The target is a response regulatory domain-containing protein from Bacteroidota.

Target sequence: MKKLNSVLLVDDDVATNFISKMLIKKAGITDHIETVLNGRQALEYLTNTGKYERSDGVFPKPMLIFLDINMPVMDGWEFAEAFSKLDENQKEKIIIIMLTSSLNPDDKEKASNLPVISGFHTKILTMEALVSIMNTYFPGYLS

Starting minibinder sequence: NPIYYFDLSEKDKQQIFQLYLKVADEWKEKNGGREPKLKDIIWMRREMNKIKEKYIRKAEAQQ

The predicted pose of the binder on its target:
Amino acid sequence: MKKLNSVLLVDDDVATNFISKMLIKKAGITDHIETVLNGRQALEYLTNTGKYERSDGVFPKPMLIFLDINMPVMDGWEFAEAFSKLDENQKEKIIIIMLTSSLNPDDKEKASNLPVISGFHTKILTMEALVSIMNTYFPGYLS
Amino acid sequence: NPIYYFDLSEKDKQQIFQLYLKVADEWKEKNGGREPKLKDIIWMRREMNKIKEKYIRKAEAQQ
Repeated sequence: MKKLNSVLLVDDDVATNFISKMLIKKAGITDHIETVLNGRQALEYLTNTGKYERSDGVFPKPMLIFLDINMPVMDGWEFAEAFSKLDENQKEKIIIIMLTSSLNPDDKEKASNLPVISGFHTKILTMEALVSIMNTYFPGYLS
Repeated sequence: NPIYYFDLSEKDKQQIFQLYLKVADEWKEKNGGREPKLKDIIWMRREMNKIKEKYIRKAEAQQ
């Protein structure tokens, strides 16, 4: 089984982050899971700025981001827009799955028109959903 | 002023995480280690959010 370099959870809902982290650990898909509470923290993590600035290295670059839509400070749409403006080397090989509490057709269409968003999914991750996402975007990693 | 989880003291955040672990462990014990389904995850999240809201209300009362 191949492992992702890291997974980034972008969600202000701490209970959701806790449960998703448990599921991702159990799936064994990565040795590194980072949680951030809004789009600004996510952006700072990816660019090694602000709170995530280090003199002795950088945090692991995620291969998979689970991005919630509704968050304070910088929401999921604002993050996706800022992410789209990053350098190609900062964006490459990153799969972003946008999560929503409802499968609103307008939000699905909006996400489908943003090239940086790879997929759109209901907010509650189950093991079933995680396996499906891995098989779709990282074929061969689970087998 | 509204209080969010990130405004809570480190002591309170640590207590919340210990109670979250307890919710998950109690669910596992009662369910024999089977894989949680959507219904189970919704239940755990709801119980965890009740814990968080209790700490937020306590912090608001102390303002």

All structures and outcomes described here are computed predictions, not laboratory measurements.

## Variant 1: L38T

Binder L38, in helix 2, rests against target I124 and T126. The mutation L38T is predicted to help binding, and this variant becomes the baseline.

Threonine keeps only the contact with target I124, which binder I42 now also meets. Binder R45 loses a salt bridge to target D13 and a hydrogen bond to target T16, but escapes the like charge of target K123. The gain may come from this wider adjustment more than from threonine itself.

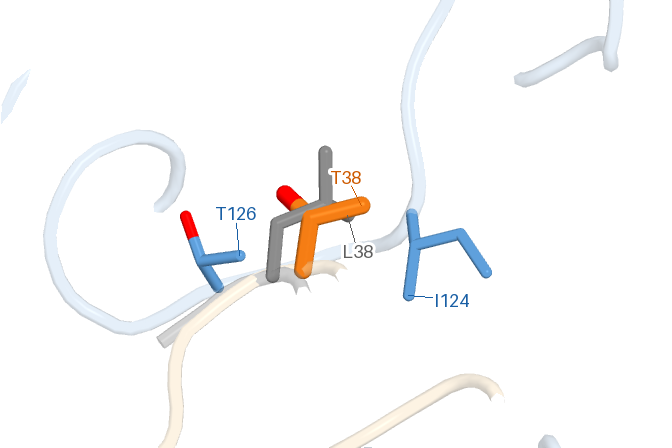
L38T beside target I124 and T126, with the old side chain in gray, the new one in orange and target residues in blue. These views use one predicted model apiece and draw its polar contacts as dashes; the text follows the consensus of the predictions, so the two can differ.

## Variant 2: I42R and M44R

In binder helix 2, I42 lies against target I124, and M44 grazes target I19. With I42R and M44R together, the predicted strength of binding shrinks sharply, and the baseline stands.

No reliable bound arrangement emerges. Two long, charged side chains probably suit this nonpolar surface poorly, though their separate effects are unknown.

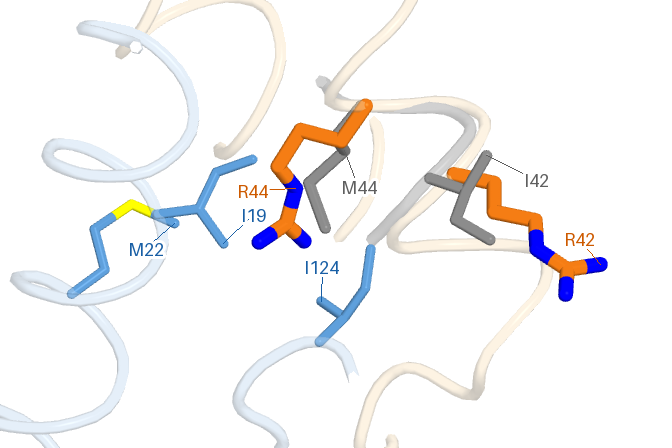
I42R and M44R, overlaid on the earlier design's pose, with target I19, M22 and I124.

## Variant 3: L19M

Binder L19, in helix 1, makes no consistent contact with the target. Once L19M is introduced, the modelled interaction persists essentially unaltered, so leucine stays.

Methionine finds no lasting partner either, which likely explains why this exchange of nonpolar side chains matters little.

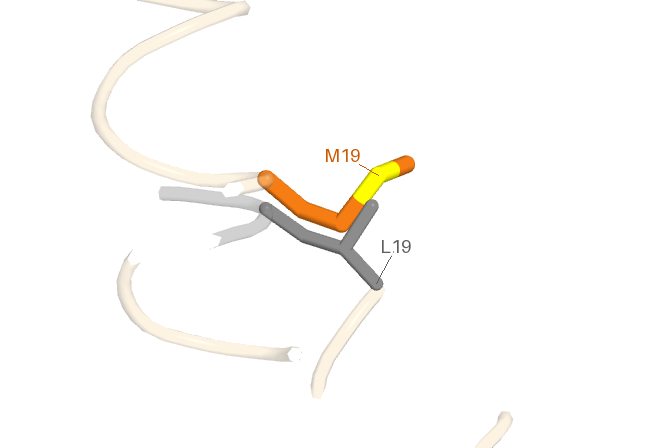
L19M, with no target residue near enough to be drawn.

## Variant 4: R45K

From binder helix 2, R45 only brushes target D13, A15, T16, I19 and I124. Judged against the baseline, the R45K variant's predicted hold is neither firmer nor looser, and arginine is retained.

Lysine forms a salt bridge with target D13, donates a hydrogen bond to T16 and leans on I19. The cost of stripping water from the polar groups may cancel what their pairing earns.

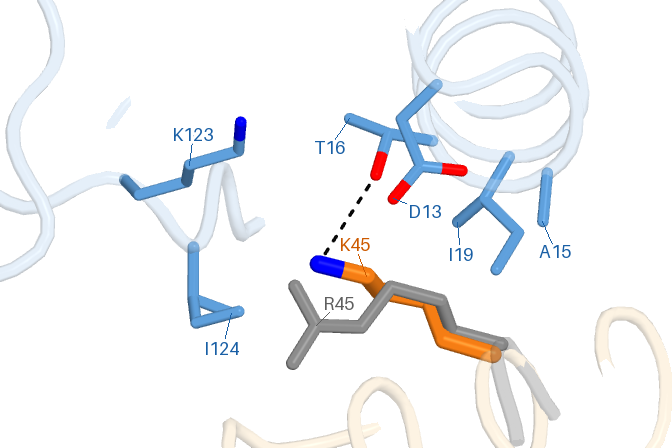
R45K among target D13, A15, T16, I19, K123 and I124.

## Variant 5: N49E

Binder N49, in helix 2, lightly touches target D13 and A15. With N49E in place, the binder is expected to bind far more loosely, and the mutation is dropped.

Glutamate makes no stable contact, and the binder shifts on the target. Binder I42 leaves target I124, while binder R45 settles against target I19 and I124. Repulsion between the new carboxylate and target D13 is a plausible cause.

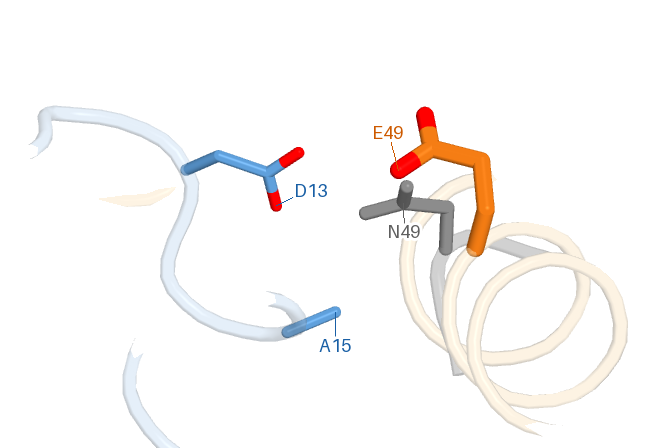
N49E with target D13 and A15.

## Variant 6: Y20E and A24Y

In binder helix 1, Y20 covers target V14, A15 and F18, and A24 meets target M22. Evaluated together, Y20E and A24Y severely hurt predicted binding, and neither is kept.

The binder can no longer be placed with confidence. Glutamate may be a poor substitute for a ring on a hydrophobic patch, and tyrosine may crowd a space that fits alanine. Either could account for the loss.

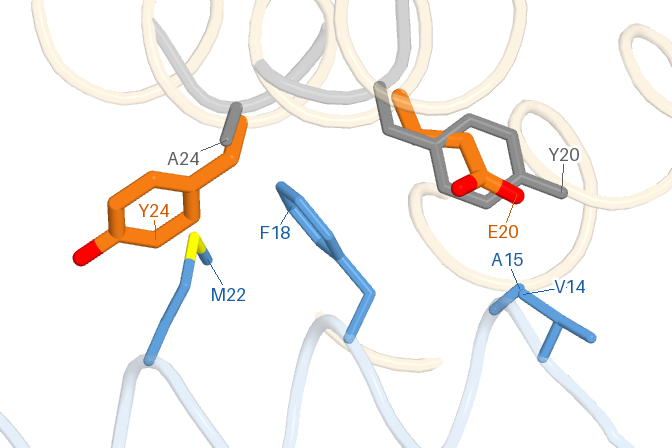
Y20E and A24Y, overlaid on the earlier design's pose, with target V14, A15, F18 and M22.

## Variant 7: T38V

Binder T38, in helix 2, sits against target I124. For the T38V variant, the computed strength of binding stays about level, and the baseline keeps threonine.

Valine has nearly the same shape, with a methyl in place of the hydroxyl, and makes the same contact. The hydroxyl therefore seems dispensable.

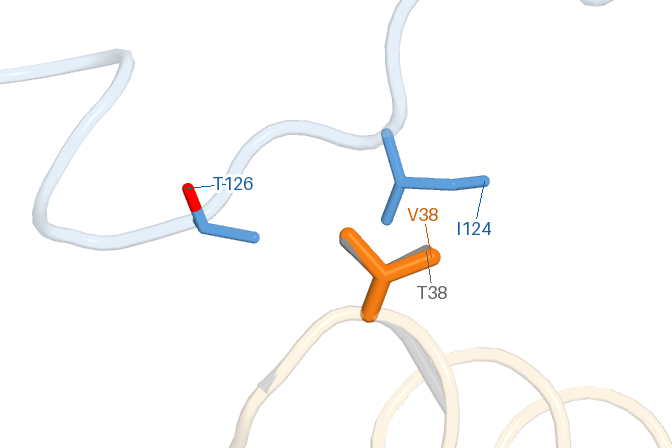
T38V beside target I124 and T126.

## Variant 8: I41L

Binder I41, in helix 2, contacts both target I19, in a helix, and target I124 and T126, in a loop. Once I41L is introduced, the predicted interaction strengthens, and the mutation joins the baseline.

Leucine touches the same residues, and binder R45 now rests on target I124. Moving the side-chain branch one carbon farther from the backbone may improve the fit, and leucine also tends to favor a helix more than isoleucine does.

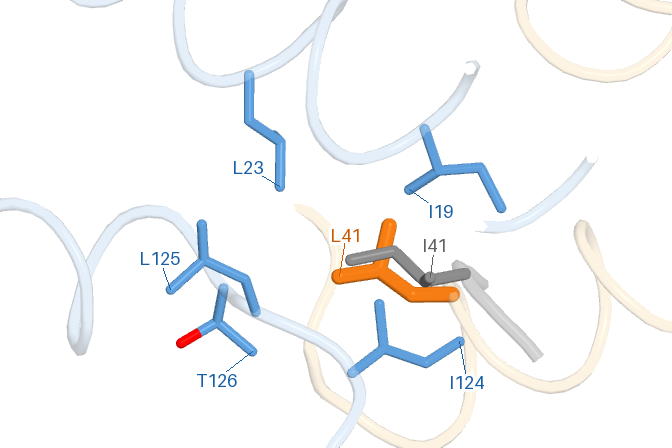
I41L with target I19, L23, I124, L125 and T126.

## Variant 9: N49Q

Binder N49 skims target D13 and A15 from helix 2. Compared with the baseline, the N49Q variant has much the same modelled hold, so asparagine remains.

The longer amide forms a hydrogen bond with target D13, and binder R45 gains contact with target I19, without evident benefit. Because glutamine resembles glutamate in size, the penalty for N49E probably arises from charge.

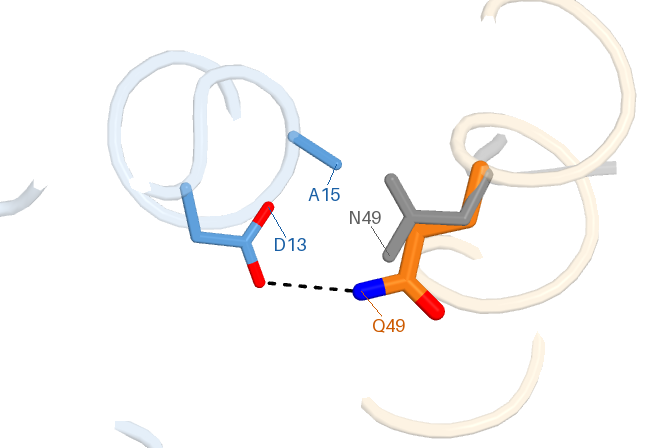
N49Q with target D13 and A15.

## Variant 10: L41K

Binder L41, in helix 2, nestles against target I19, I124 and T126. Carrying L41K, the binder is predicted to bind much more loosely, and leucine is retained.

The prediction yields no trustworthy pose. Lysine would presumably have to bury its charge in a largely nonpolar site, giving up hydration for little return.

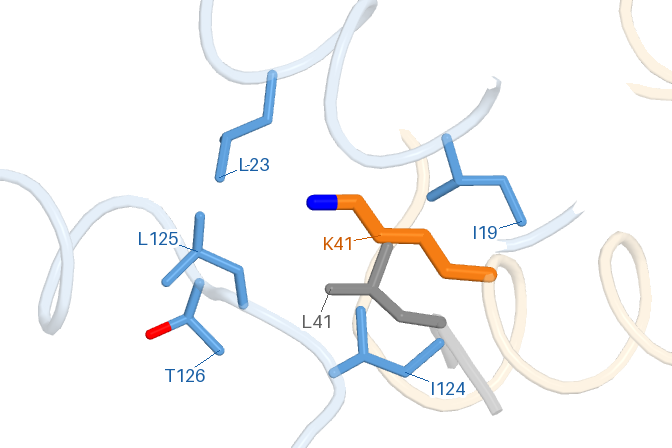
L41K with target I19, L23, I124, L125 and T126.

## Variant 11: M48L

Binder M48, in helix 2, lies across target A15, F18 and I19. In the prediction, M48L neither helps nor hurts binding appreciably, and it is not carried forward.

Leucine preserves those contacts. Binder A24 also reaches target F18, and binder M44 and R45 reach target I19. Either hydrophobic side chain appears to cover this patch adequately.

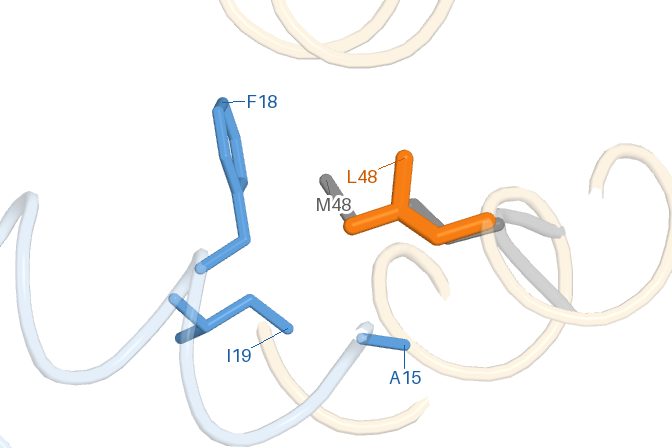
M48L against target A15, F18 and I19.

## Variant 12: F6E and T38L

Binder F6, in a loop, has no regular partner on the target, and T38, in helix 2, now only grazes target T126. With F6E and T38L, the latter restoring the starting residue, the predicted strength of binding grows. Both mutations enter the baseline.

Binder E6 lies against target L37 and forms a hydrogen bond with target Q41, while binder L38 again covers target I124 and T126. The added loop contact, the fuller packing or both may be responsible. Since L38T is favorable in the starting design, the value of leucine here may depend on its neighbors.

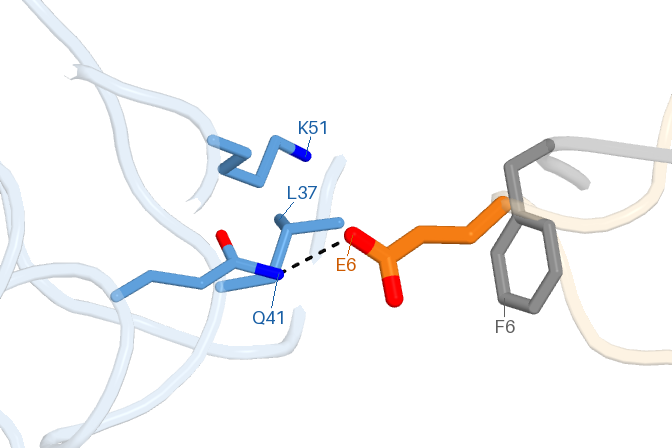
F6E with target L37, Q41 and K51.

## Variant 13: E6D and F17T

The binder's loop residue E6 engages target L37 and Q41, and its F17, in helix 1, meets target F18. Once E6D and F17T are introduced, the computed interaction is little changed, and neither is adopted.

Aspartate keeps both loop contacts, including the hydrogen bond, whereas threonine scarcely reaches target F18. Unless the two effects offset each other, a shorter acid suffices and the ring at binder position 17 is not essential.

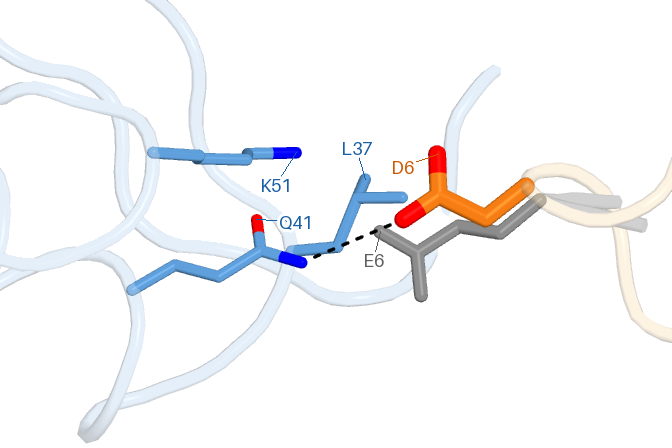
E6D with target L37, Q41 and K51.

## Variant 14: Y20V and R45H

Binder Y20, in helix 1, spans target V14, A15 and F18. Binder R45, in helix 2, touches target I124 near the positive charge of target K123. Against the baseline, the variant with Y20V and R45H has a far looser predicted hold and is set aside.

Valine retains only target F18. Histidine forms hydrogen bonds with target D13 and T16 and contacts A15, T16, I19 and I124, while binder K52 reaches target V14. However, binder E6, L38 and L41 lose their packing against target L37, I124 and I19, respectively. Lost hydrophobic coverage probably outweighs the new polar bonds, though neither mutation can be blamed alone.

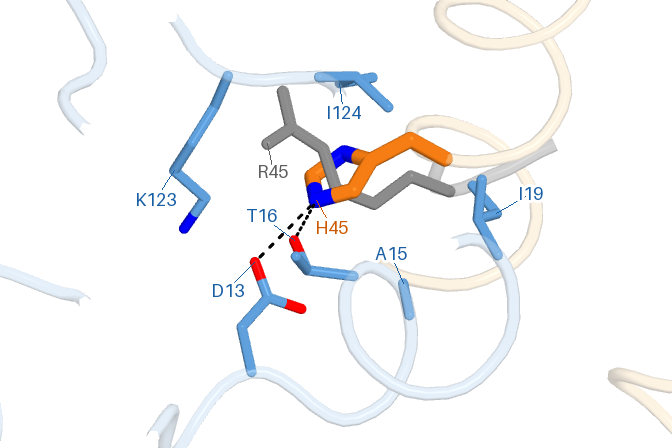
R45H among target D13, A15, T16, I19, K123 and I124.

## Variant 15: L21W

Binder L21, in helix 1, leans on target F18. With L21W, the binder is expected to bind about as before, and the baseline is unchanged.

Tryptophan reaches both target F18 and M22, and binder A24 also contacts target M22. There seems to be room for a large ring, but no clear reward for it.

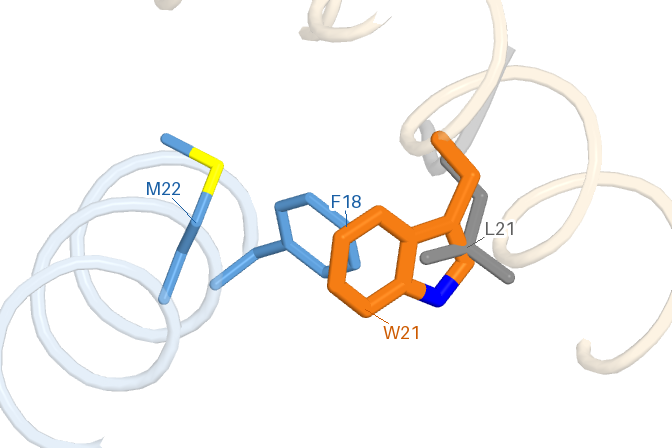
L21W beside target F18 and M22.

## Variant 16: L41Y

Binder L41, in helix 2, occupies the site formed by target I19, I124 and T126. On evaluation, L41Y neither helps nor hurts predicted binding, so leucine stays.

Tyrosine keeps the same partners, and binder A24 gains contact with target M22. Taken with L41K, this suggests that the site tolerates bulk much better than positive charge.

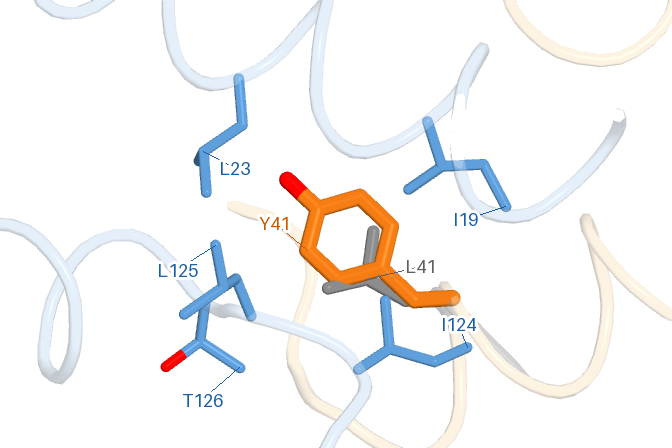
L41Y with target I19, L23, I124, L125 and T126.

## Variant 17: F17Y

Binder F17, in helix 1, rests against target F18. For the F17Y variant, the modelled strength of binding holds roughly steady, and phenylalanine is kept.

Tyrosine preserves the aromatic contact. Its hydroxyl gains no partner on the target and so probably adds little.

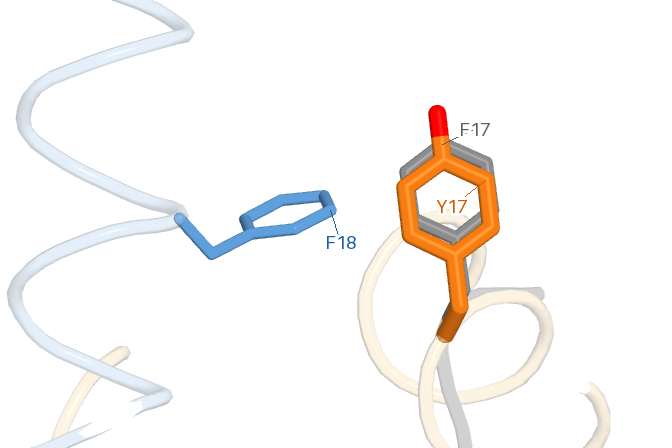
F17Y beside target F18.

## Variant 18: E35D and L38Q

Binder E35, in a loop, forms a salt bridge with target K26 and touches target M127. Binder L38, in helix 2, covers target I124 and T126. Once E35D and L38Q are introduced, the predicted interaction weakens greatly, and both are discarded.

Aspartate keeps the salt bridge but trades target M127 for L23, and glutamine replaces leucine's packing with a hydrogen bond to the backbone of target I124. The binder shifts, bringing its F17, A24 and W27 onto target V14, F18 and M22, respectively. Its Y5 leaves target V14, and its E6 leaves target L37 and Q41. The shorter acid, the polar amide or both may draw the binder into a less favorable position.

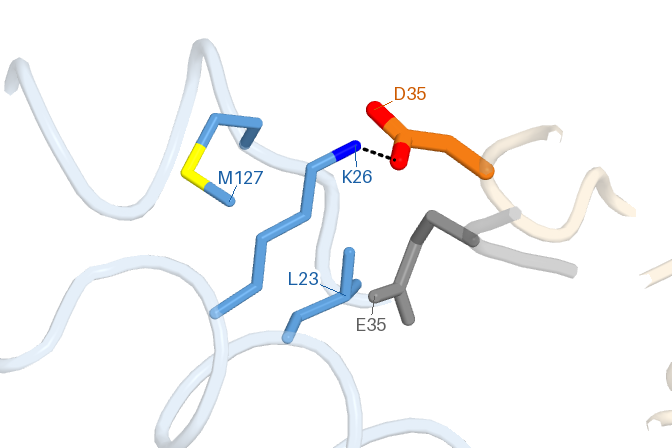
E35D with target L23, K26 and M127, the old binder overlaid on the new pose.

## The resulting design

Variant 12 ranks best overall, with a confidently modelled interface and far better predicted binding than the start. It differs from the starting design by F6E and I41L.

Final sequence: NPIYYEDLSEKDKQQIFQLYLKVADEWKEKNGGREPKLKDLIWMRREMNKIKEKYIRKAEAQQ

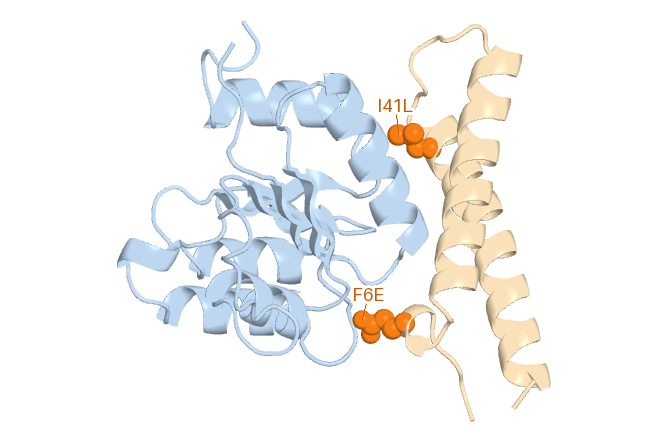
The whole final complex, with the target in pale blue, the binder in pale orange and side chains that differ from the start as orange spheres.

## What the target asks of a binder

The predictions favor hydrophobic coverage of two adjoining surfaces. The target helix bearing V14, A15, F18 and I19 is met by binder Y5, F17, Y20, L21 and M48. A broad ring at binder position 20 seems worth keeping, although it is only ever replaced alongside another mutation. Positions 17, 21 and 48 accept other nonpolar or aromatic side chains.

Target I19, I124 and T126 form the second surface, where binder position 41 favors leucine or tyrosine. Binder position 38 can be leucine, threonine or valine, with a preference that appears to depend on context. Around these surfaces, the best design places an acid at binder position 6 to meet target Q41, and a glutamate at position 35 to pair with target K26.

The predictions disfavor lysine at binder position 41, paired arginines at 42 and 44, and an acid at 49, next to target D13. Extra polar bonds to target D13 bring no clear gain, and variants that trade hydrophobic packing for hydrogen bonds are predicted to bind much more weakly.